Q: What surface of the target does this antibody Fv cover?

A: It covers a helical stretch and neighbouring loops on an antibiotic biosynthesis monooxygenase from an Alphaproteobacteria bacterium. All structures and binding effects here are computed estimates, untested by experiment.

Q: The target sequence is: MRSAVSCCLPVSNHELIRRTSMPKTALCVEIPVHPEHRDSFEAELKDHAAKTLSGEAGCLQFDAHCSPEDPNLFFIYEVYADHDAITAHRANPQLARYREATADMVIERRVKEWSVL

The starting Fv is: VH: DVQLQESGPSLVKPSQTLSLTCSVTGDSSKILRFSWIRKFPGNRLEYMGFVLTSGYKNYNPSLKSRISITRDTSKNQYYLDLNSVTTEDTATYYCANTPFSYWGQGTLVTVSA VL: DIVLTQSPATLSVTPGNSVSLSCRASQSVDFELHWYQQKSHESPRLLIKYALFRDSGIPSRFSGSGSGTDFTLSINSVETEDFGMYFCQQAKNELPTFGGGTKLEIK

Backbone model:
Amino acid sequence: MRSAVSCCLPVSNHELIRRTSMPKTALCVEIPVHPEHRDSFEAELKDHAAKTLSGEAGCLQFDAHCSPEDPNLFFIYEVYADHDAITAHRANPQLARYREATADMVIERRVKEWSVL
Amino acid sequence: DVQLQESGPSLVKPSQTLSLTCSVTGDSSKILRFSWIRKFPGNRLEYMGFVLTSGYKNYNPSLKSRISITRDTSKNQYYLDLNSVTTEDTATYYCANTPFSYWGQGTLVTVSA
Amino acid sequence: DIVLTQSPATLSVTPGNSVSLSCRASQSVDFELHWYQQKSHESPRLLIKYALFRDSGIPSRFSGSGSGTDFTLSINSVETEDFGMYFCQQAKNELPTFGGGTKLEIK
Repeated sequence: MRSAVSCCLPVSNHELIRRTSMPKTALCVEIPVHPEHRDSFEAELKDHAAKTLSGEAGCLQFDAHCSPEDPNLFFIYEVYADHDAITAHRANPQLARYREATADMVIERRVKEWSVL
Repeated sequence: DVQLQESGPSLVKPSQTLSLTCSVTGDSSKILRFSWIRKFPGNRLEYMGFVLTSGYKNYNPSLKSRISITRDTSKNQYYLDLNSVTTEDTATYYCANTPFSYWGQGTLVTVSA
Repeated sequence: DIVLTQSPATLSVTPGNSVSLSCRASQSVDFELHWYQQKSHESPRLLIKYALFRDSGIPSRFSGSGSGTDFTLSINSVETEDFGMYFCQQAKNELPTFGGGTKLEIK
């Protein structure tokens, strides 16, 4: 209903709410792995996903997928409350442990950042 | 723990092949990557390449026409062959395993006529 | 190639003082940056992994910070055993590259 705008003074409350309610950030991650390590990588990825979700209040979603067409390709969809939540994720020792354990299992990690609408 | 030891010639003539061996001892069962790294005079480090336990390999593009890294699982050794060396290949050569917590002592190889 | 530029090239310090060493990447390496120490006549030793985390056995006077393109290694209250070369290394790609190094020497 647009008639409520006629009763509104400055949009300062909307601006304040908009400032404190920053858009969520999504990370879309593709990880091709070396074939001989795919089972070990899947196990490490599942463990990492569970620990990230349980250990980081700012991680809202962490969904791991494998490709039905390429058994050595993984896709991860991660959602964070804001960029501060991503900074907290990077500072989590669990992430460093996961990266160290999987460093030689992966060919690369392709990460793209998106804003959640 | 894991220990690494480089061995091979300390002097190689230009145009020859530099061949080094890395002997791996201790519990290496969790090590997947076997790397060669060199340090030039003046302290510049260059990552040369690696071989994985699977046989997968990848080499520094600047060296890919001249380098071969291979592994002999039965001897717990892996090797560097660098062809057609010049004096610019004079360096201390290190073998290393991933994570880069295990490094050999290094071996100085001088290339001169 | 991702180029890592370390500064300063040489840093003279009196033991007990604190220092910061800089590593700048030519493009973002996110948090895939590691720091190594190499003392005279020794092999490189991993100090800090993934920009922030001390490797096992590394004294707490060493700390790392930064992400993306700008990284810092801090040494609080430098000890005489800390003198030597310090290198950063990026591992964003399968083939790492190293910075040119910073020499930490006694003032």

How are residues identified?

A: Numbering runs sequentially along each chain, with no antibody scheme. Binder residues carry VH or VL, and all others belong to the target. Each mutant is built on, and compared with, the template, meaning the best design so far.

Q: VL Glu32, in CDR-L1, forms a salt bridge with Arg99. Does the VL E32D mutant show enhanced predicted affinity over the starting design?

A: Yes, enhanced, and it becomes the template. Aspartate keeps the salt bridge. Being shorter and less flexible, it may give up less freedom on pairing with the arginine.

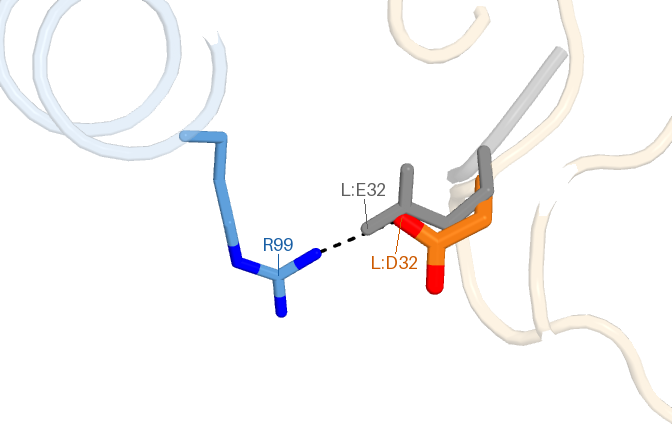
VL E32D beside Arg99, with the old side chain gray, the new one orange and target residues blue. In every panel, a dashed line is a polar contact in that particular model; a bond that most other predictions lack is treated as absent in the text.

Q: VL Glu94, in CDR-L3, hydrogen-bonds to His34 and rests against Ile107. Is the predicted effect of VL E94D enhancing, neutral or detrimental?

A: Detrimental, so glutamate stays. Aspartate still touches Ile107 and gains a backbone-to-backbone hydrogen bond with it, but loses the bond to His34. The shorter acid probably cannot reach.

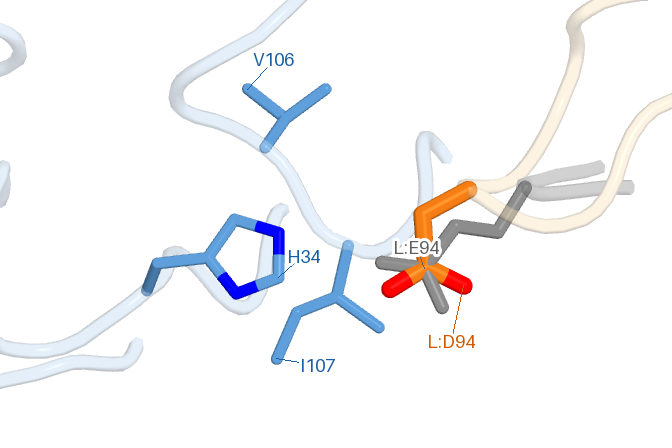
VL E94D with His34, Val106 and Ile107.

Q: VH Tyr56, in CDR-H2, lies against His34. Is VH Y56Q bad news for predicted binding?

A: Yes, bad news, and it is dropped. Glutamine hydrogen-bonds to His34, but a flexible amide is probably a poor replacement for a broad ring against the histidine.

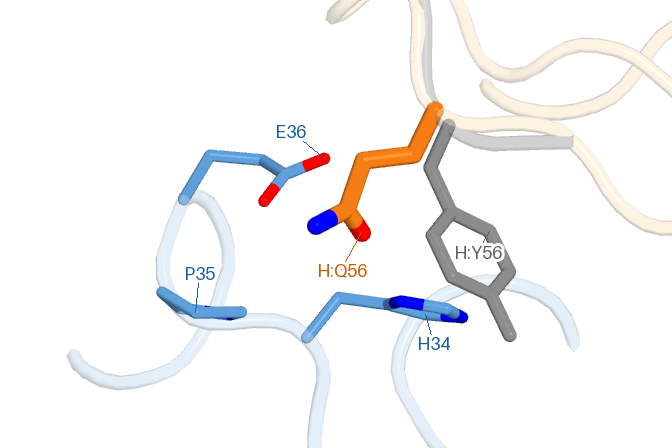
VH Y56Q with His34, Pro35 and Glu36.

Q: VH Leu52, in the same loop, also touches His34. Does VH L52R enhance modelled affinity?

A: No, it diminishes it, and leucine stays. Arginine touches His34 and Asp104, forms a salt bridge with Glu36, and hydrogen-bonds to His37 and the Asp104 backbone, while VH Pro99 loses contact with Glu100. The new bonds may not repay the cost of fitting in a long, charged side chain and stripping away its water.

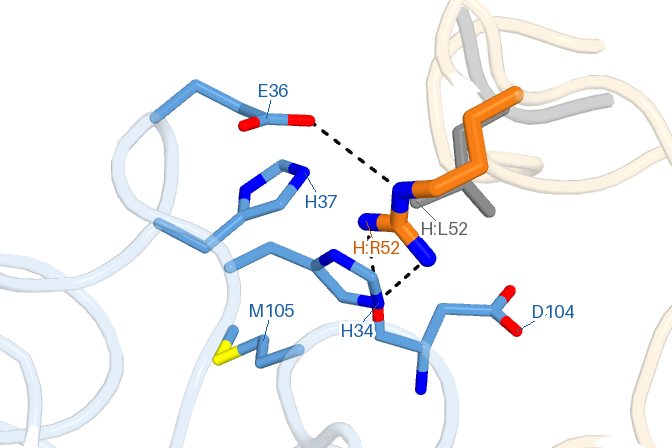
VH L52R with His34, Glu36, His37, Asp104 and Met105.

Q: VL Phe53, in CDR-L2, covers Ala91, Asn92, Pro93 and Ala96, while VL Asn93 grazes Glu108. How do the predictions classify VL F53S together with VL N93V?

A: Detrimental, and neither is kept. Serine only brushes Ala96, and valine has no lasting target contact. VH Leu32 gains Met105 and VL Leu52 gains Arg90, but VL Asp30 loses its salt bridge to Arg90. Removing the ring is a plausible cause, though the two substitutions cannot be separated.

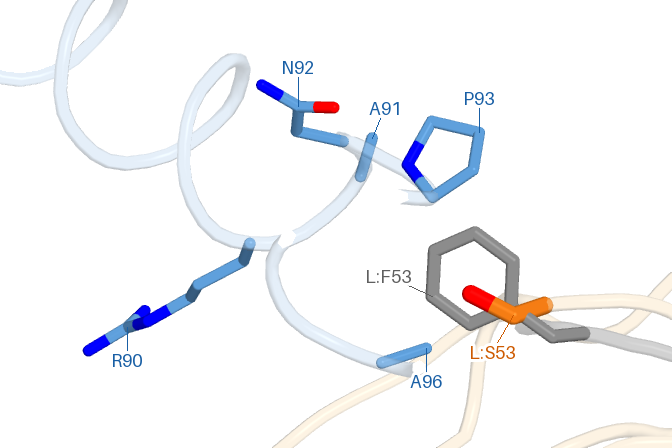
VL F53S with Arg90, Ala91, Asn92, Pro93 and Ala96.

Q: VH Arg33, in CDR-H1, lies against Asp104 and forms a salt bridge with it. Does VH R33N spell trouble for predicted binding?

A: Yes, a great deal, so arginine remains. The mutant has no reliable modelled placement on the target. Short, neutral asparagine probably lacks the reach and charge that suit Asp104.

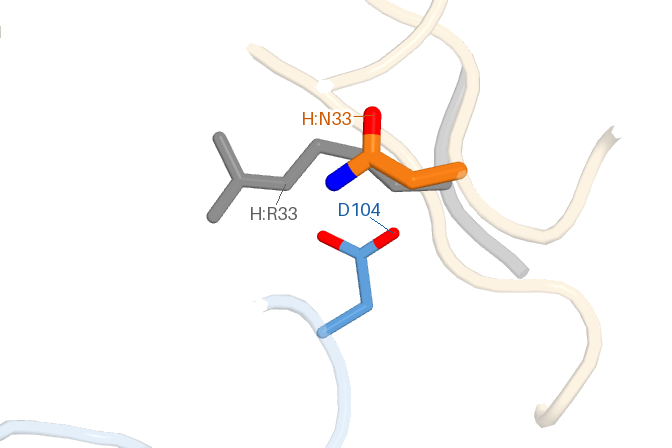
VH R33N laid onto the template's pose, with Asp104.

Q: Back at VL Glu94, which meets His34 and Ile107, does VL E94M show enhanced computed affinity?

A: No, greatly diminished, and it is discarded. The binding position becomes too uncertain to read contacts from. Methionine has the length but no carboxylate, so together with the aspartate mutant it suggests that both reach and polarity matter.

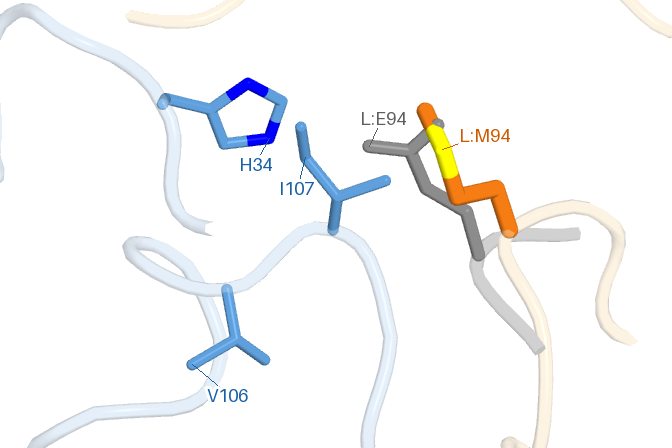
VL E94M with His34, Val106 and Ile107.

Q: VL Phe31, in CDR-L1, rests on Leu95 and Arg99, and VH Tyr56 on His34. What is the predicted effect of combining VL F31W with VH Y56Q?

A: Strongly detrimental, with no dependable pose, and the template stands. VH Y56Q costs less on its own, so tryptophan probably adds to the damage, perhaps through its bulk.

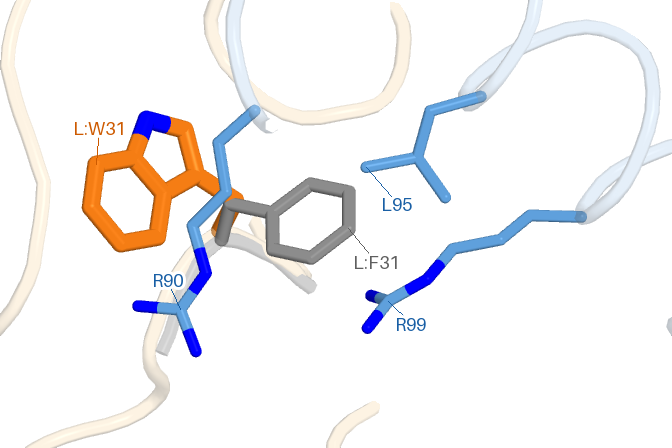
VL F31W with Arg90, Leu95 and Arg99.

Q: VL Asp30, in CDR-L1, makes a salt bridge with Arg90. Is VL D30P bad news for modelled binding?

A: Yes, and aspartate stays. Proline makes no persistent target contact. Farther away, VH Pro99 shifts from Glu100 to Ala103, and VH Thr98 leaves Asp104. The lost charge pair is the simplest explanation, although proline may also constrain the loop.

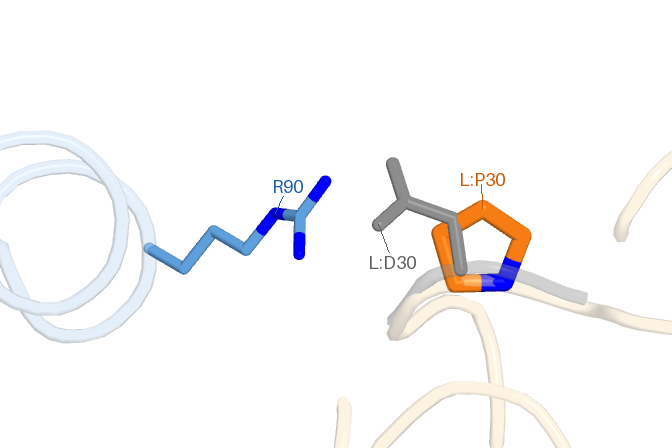
VL D30P beside Arg90.

Q: VL Tyr50, in CDR-L2, spans Ala96, Arg99 and Glu100 and hydrogen-bonds to the Arg99 backbone. Does VL Y50I enhance predicted affinity?

A: No, it diminishes it, so tyrosine remains. Isoleucine keeps Ala96 and Arg99 but loses Glu100 and the hydrogen bond. VL Lys92 gains a bond to the Arg109 backbone, which apparently does not make up for the ring and its hydroxyl.

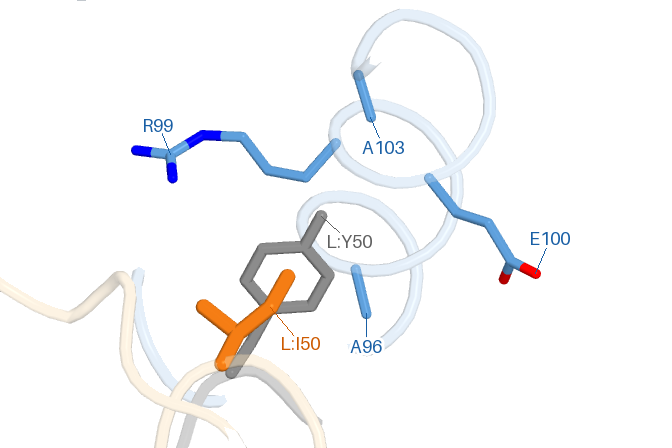
VL Y50I with Ala96, Arg99, Glu100 and Ala103.

Q: The framework residue VL Lys49 lies against Glu100 in a salt bridge. Is VL K49G predicted to be enhancing, neutral or detrimental?

A: Detrimental, and it is set aside. Glycine has no side chain to reach the target, so the lost charge pairing and packing probably explain the decline.

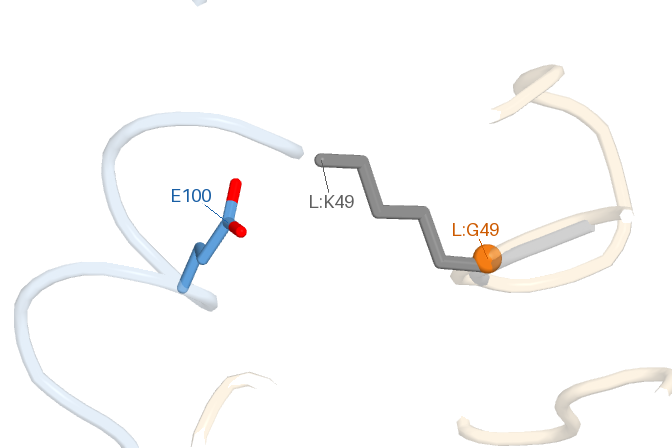
VL K49G beside Glu100.

Q: Returning to VL Asp30 and its salt bridge with Arg90, is VL D30Q bad for expected binding?

A: Yes, and the template is unchanged. Glutamine touches Val111 but gives up the salt bridge. Both neutral replacements fall short, which points to a preference for negative charge here.

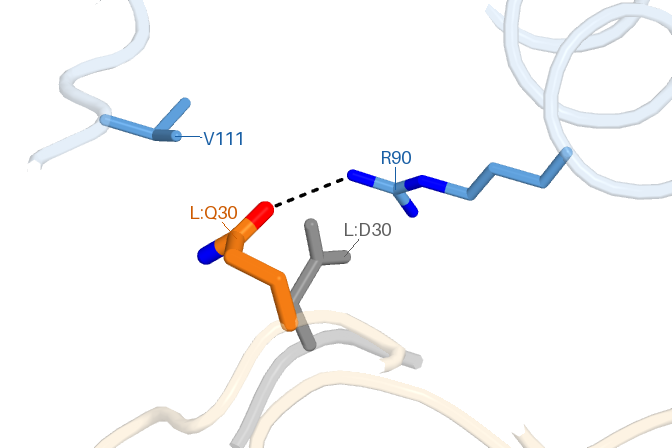
VL D30Q with Arg90 and Val111.

Q: VL Phe31 contacts Leu95 and Arg99, and VL Glu94 contacts His34 and Ile107. Does the VL F31N plus VL E94V mutant show enhanced predicted affinity?

A: No, sharply diminished, and both are dropped. No trustworthy pose emerges. Asparagine puts a polar group at a nonpolar contact and valine removes a hydrogen-bonding group, so either or both could be responsible.

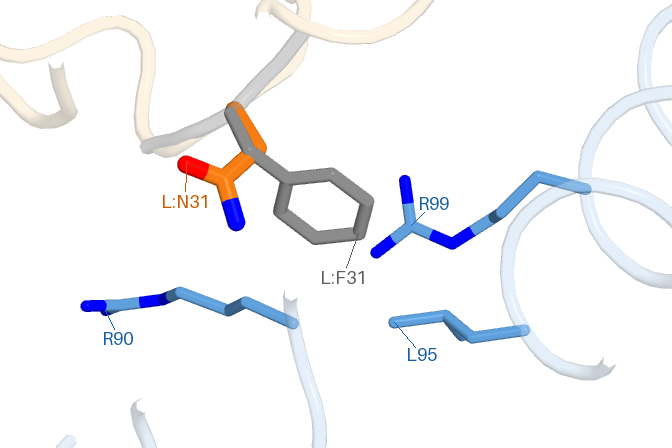
VL F31N laid onto the template's pose, with Arg90, Leu95 and Arg99.

Q: VL Phe53 still covers Ala91, Asn92, Pro93 and Ala96. How do the predictions classify VL F53H?

A: Enhancing, and this is the new template. Histidine keeps Ala91 and Ala96 and hydrogen-bonds to the Arg90 backbone, while VL Leu52 also comes against Arg90. The smaller ring covers less, but seems to profit from combining a flat face with a polar edge.

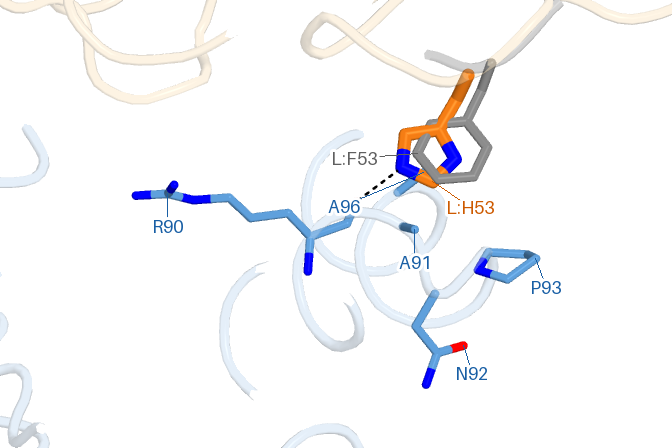
VL F53H with Arg90, Ala91, Asn92, Pro93 and Ala96.

Q: VL His53 now meets Ala91, Ala96 and the Arg90 backbone, and VH Arg33 pairs with Asp104. Is VH R33H with VL H53A bad news for predicted binding?

A: Yes, very bad, and neither is adopted. The modelled complex is too uncertain to interpret. Histidine is shorter than arginine and mostly uncharged, while alanine has no ring or side-chain hydrogen bond, but their shares of the loss are unknown.

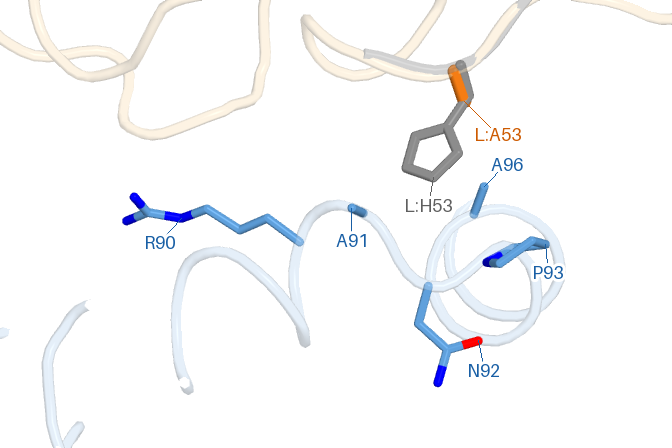
VL H53A laid onto the template's pose, with Arg90, Ala91, Asn92, Pro93 and Ala96.

Q: VH Arg33 has its salt bridge to Asp104, and VH Pro99, in CDR-H3, touches Glu100. Does VH R33K with VH P99A enhance computed affinity?

A: Yes, and both enter the template. Lysine lies against Asp104 without a salt bridge, and alanine makes no regular target contact. VL Glu94 gains a backbone-to-backbone hydrogen bond with Ile107, while VH Thr98 leaves Asp104. These contacts do not readily explain the gain, and neither substitution can be credited alone.

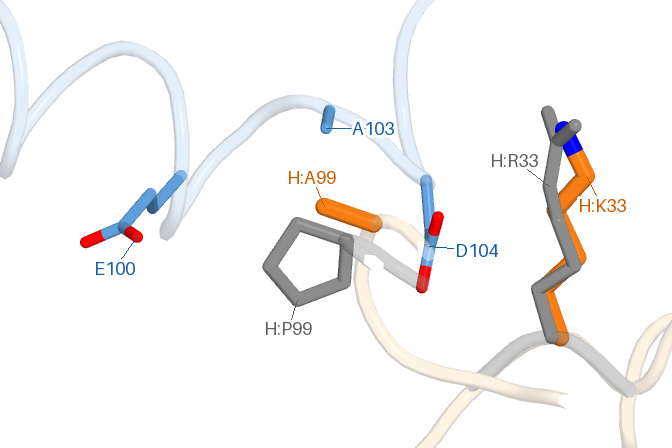
VH R33K and VH P99A with Glu100, Ala103 and Asp104.

Q: In this template, VL Phe31 sits against Arg90, Leu95 and Arg99. Is the predicted effect of VL F31I enhancing, neutral or detrimental?

A: Enhancing, and it is kept. Isoleucine touches the same residues. VL Asp30 adds a salt bridge to Arg99 and contact with Val111, and VL Tyr50 regains Glu100. A more compact nonpolar side chain may let its neighbours settle closer.

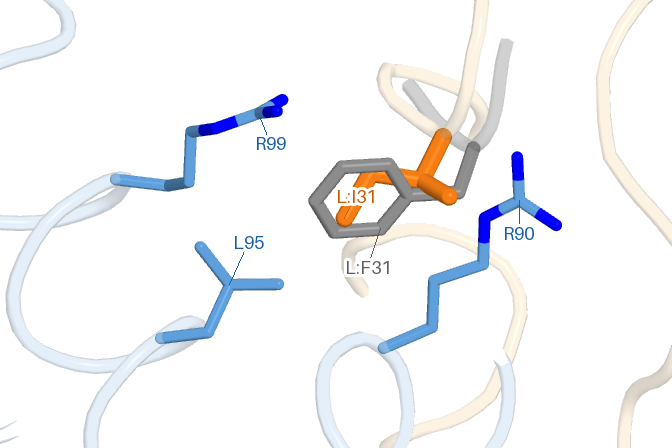
VL F31I with Arg90, Leu95 and Arg99.

Q: Which design is best overall?

A: The one carrying VH R33K and P99A with VL F31I, E32D and F53H. It is predicted to bind far better than the starting Fv, with a confidently modelled interface.

Its sequence is: VH: DVQLQESGPSLVKPSQTLSLTCSVTGDSSKILKFSWIRKFPGNRLEYMGFVLTSGYKNYNPSLKSRISITRDTSKNQYYLDLNSVTTEDTATYYCANTAFSYWGQGTLVTVSA VL: DIVLTQSPATLSVTPGNSVSLSCRASQSVDIDLHWYQQKSHESPRLLIKYALHRDSGIPSRFSGSGSGTDFTLSINSVETEDFGMYFCQQAKNELPTFGGGTKLEIK

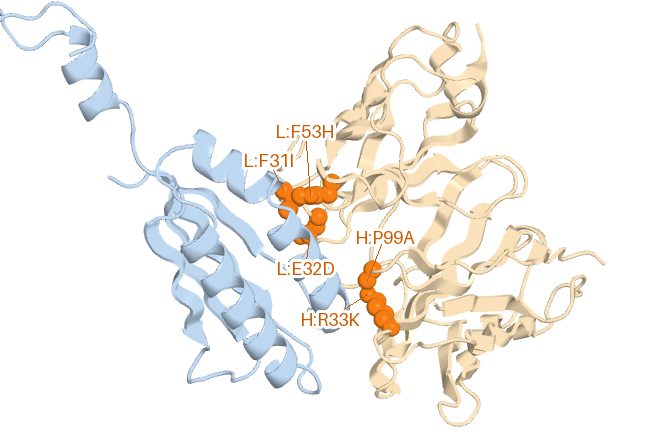
The final complex, with the target pale blue, the binder pale orange and side chains that differ from the start as orange spheres.

Q: What does this target want from a binder?

A: The predictions favor complementary charges along its helical face: aspartates at VL 30 and VL 32 for Arg90 and Arg99, lysine at VL 49 for Glu100, and a long basic side chain at VH 33 beside Asp104. Among these, they favor a compact hydrophobic residue at VL 31, tyrosine at VL 50 and histidine at VL 53, with both rings also bonding to the target's backbone. Around His34, they favor leucine at VH 52, tyrosine at VH 56 and the reach of glutamate at VL 94.

They disfavor neutralizing those charges, shortening VL Glu94 or making it nonpolar, and giving up the tyrosine rings. Tryptophan at VL 31 also looks unfavorable, though it appears only in a double mutant. Trading the packing around His34 for extra polar bonds, as VH L52R and VH Y56Q do, is predicted to weaken binding.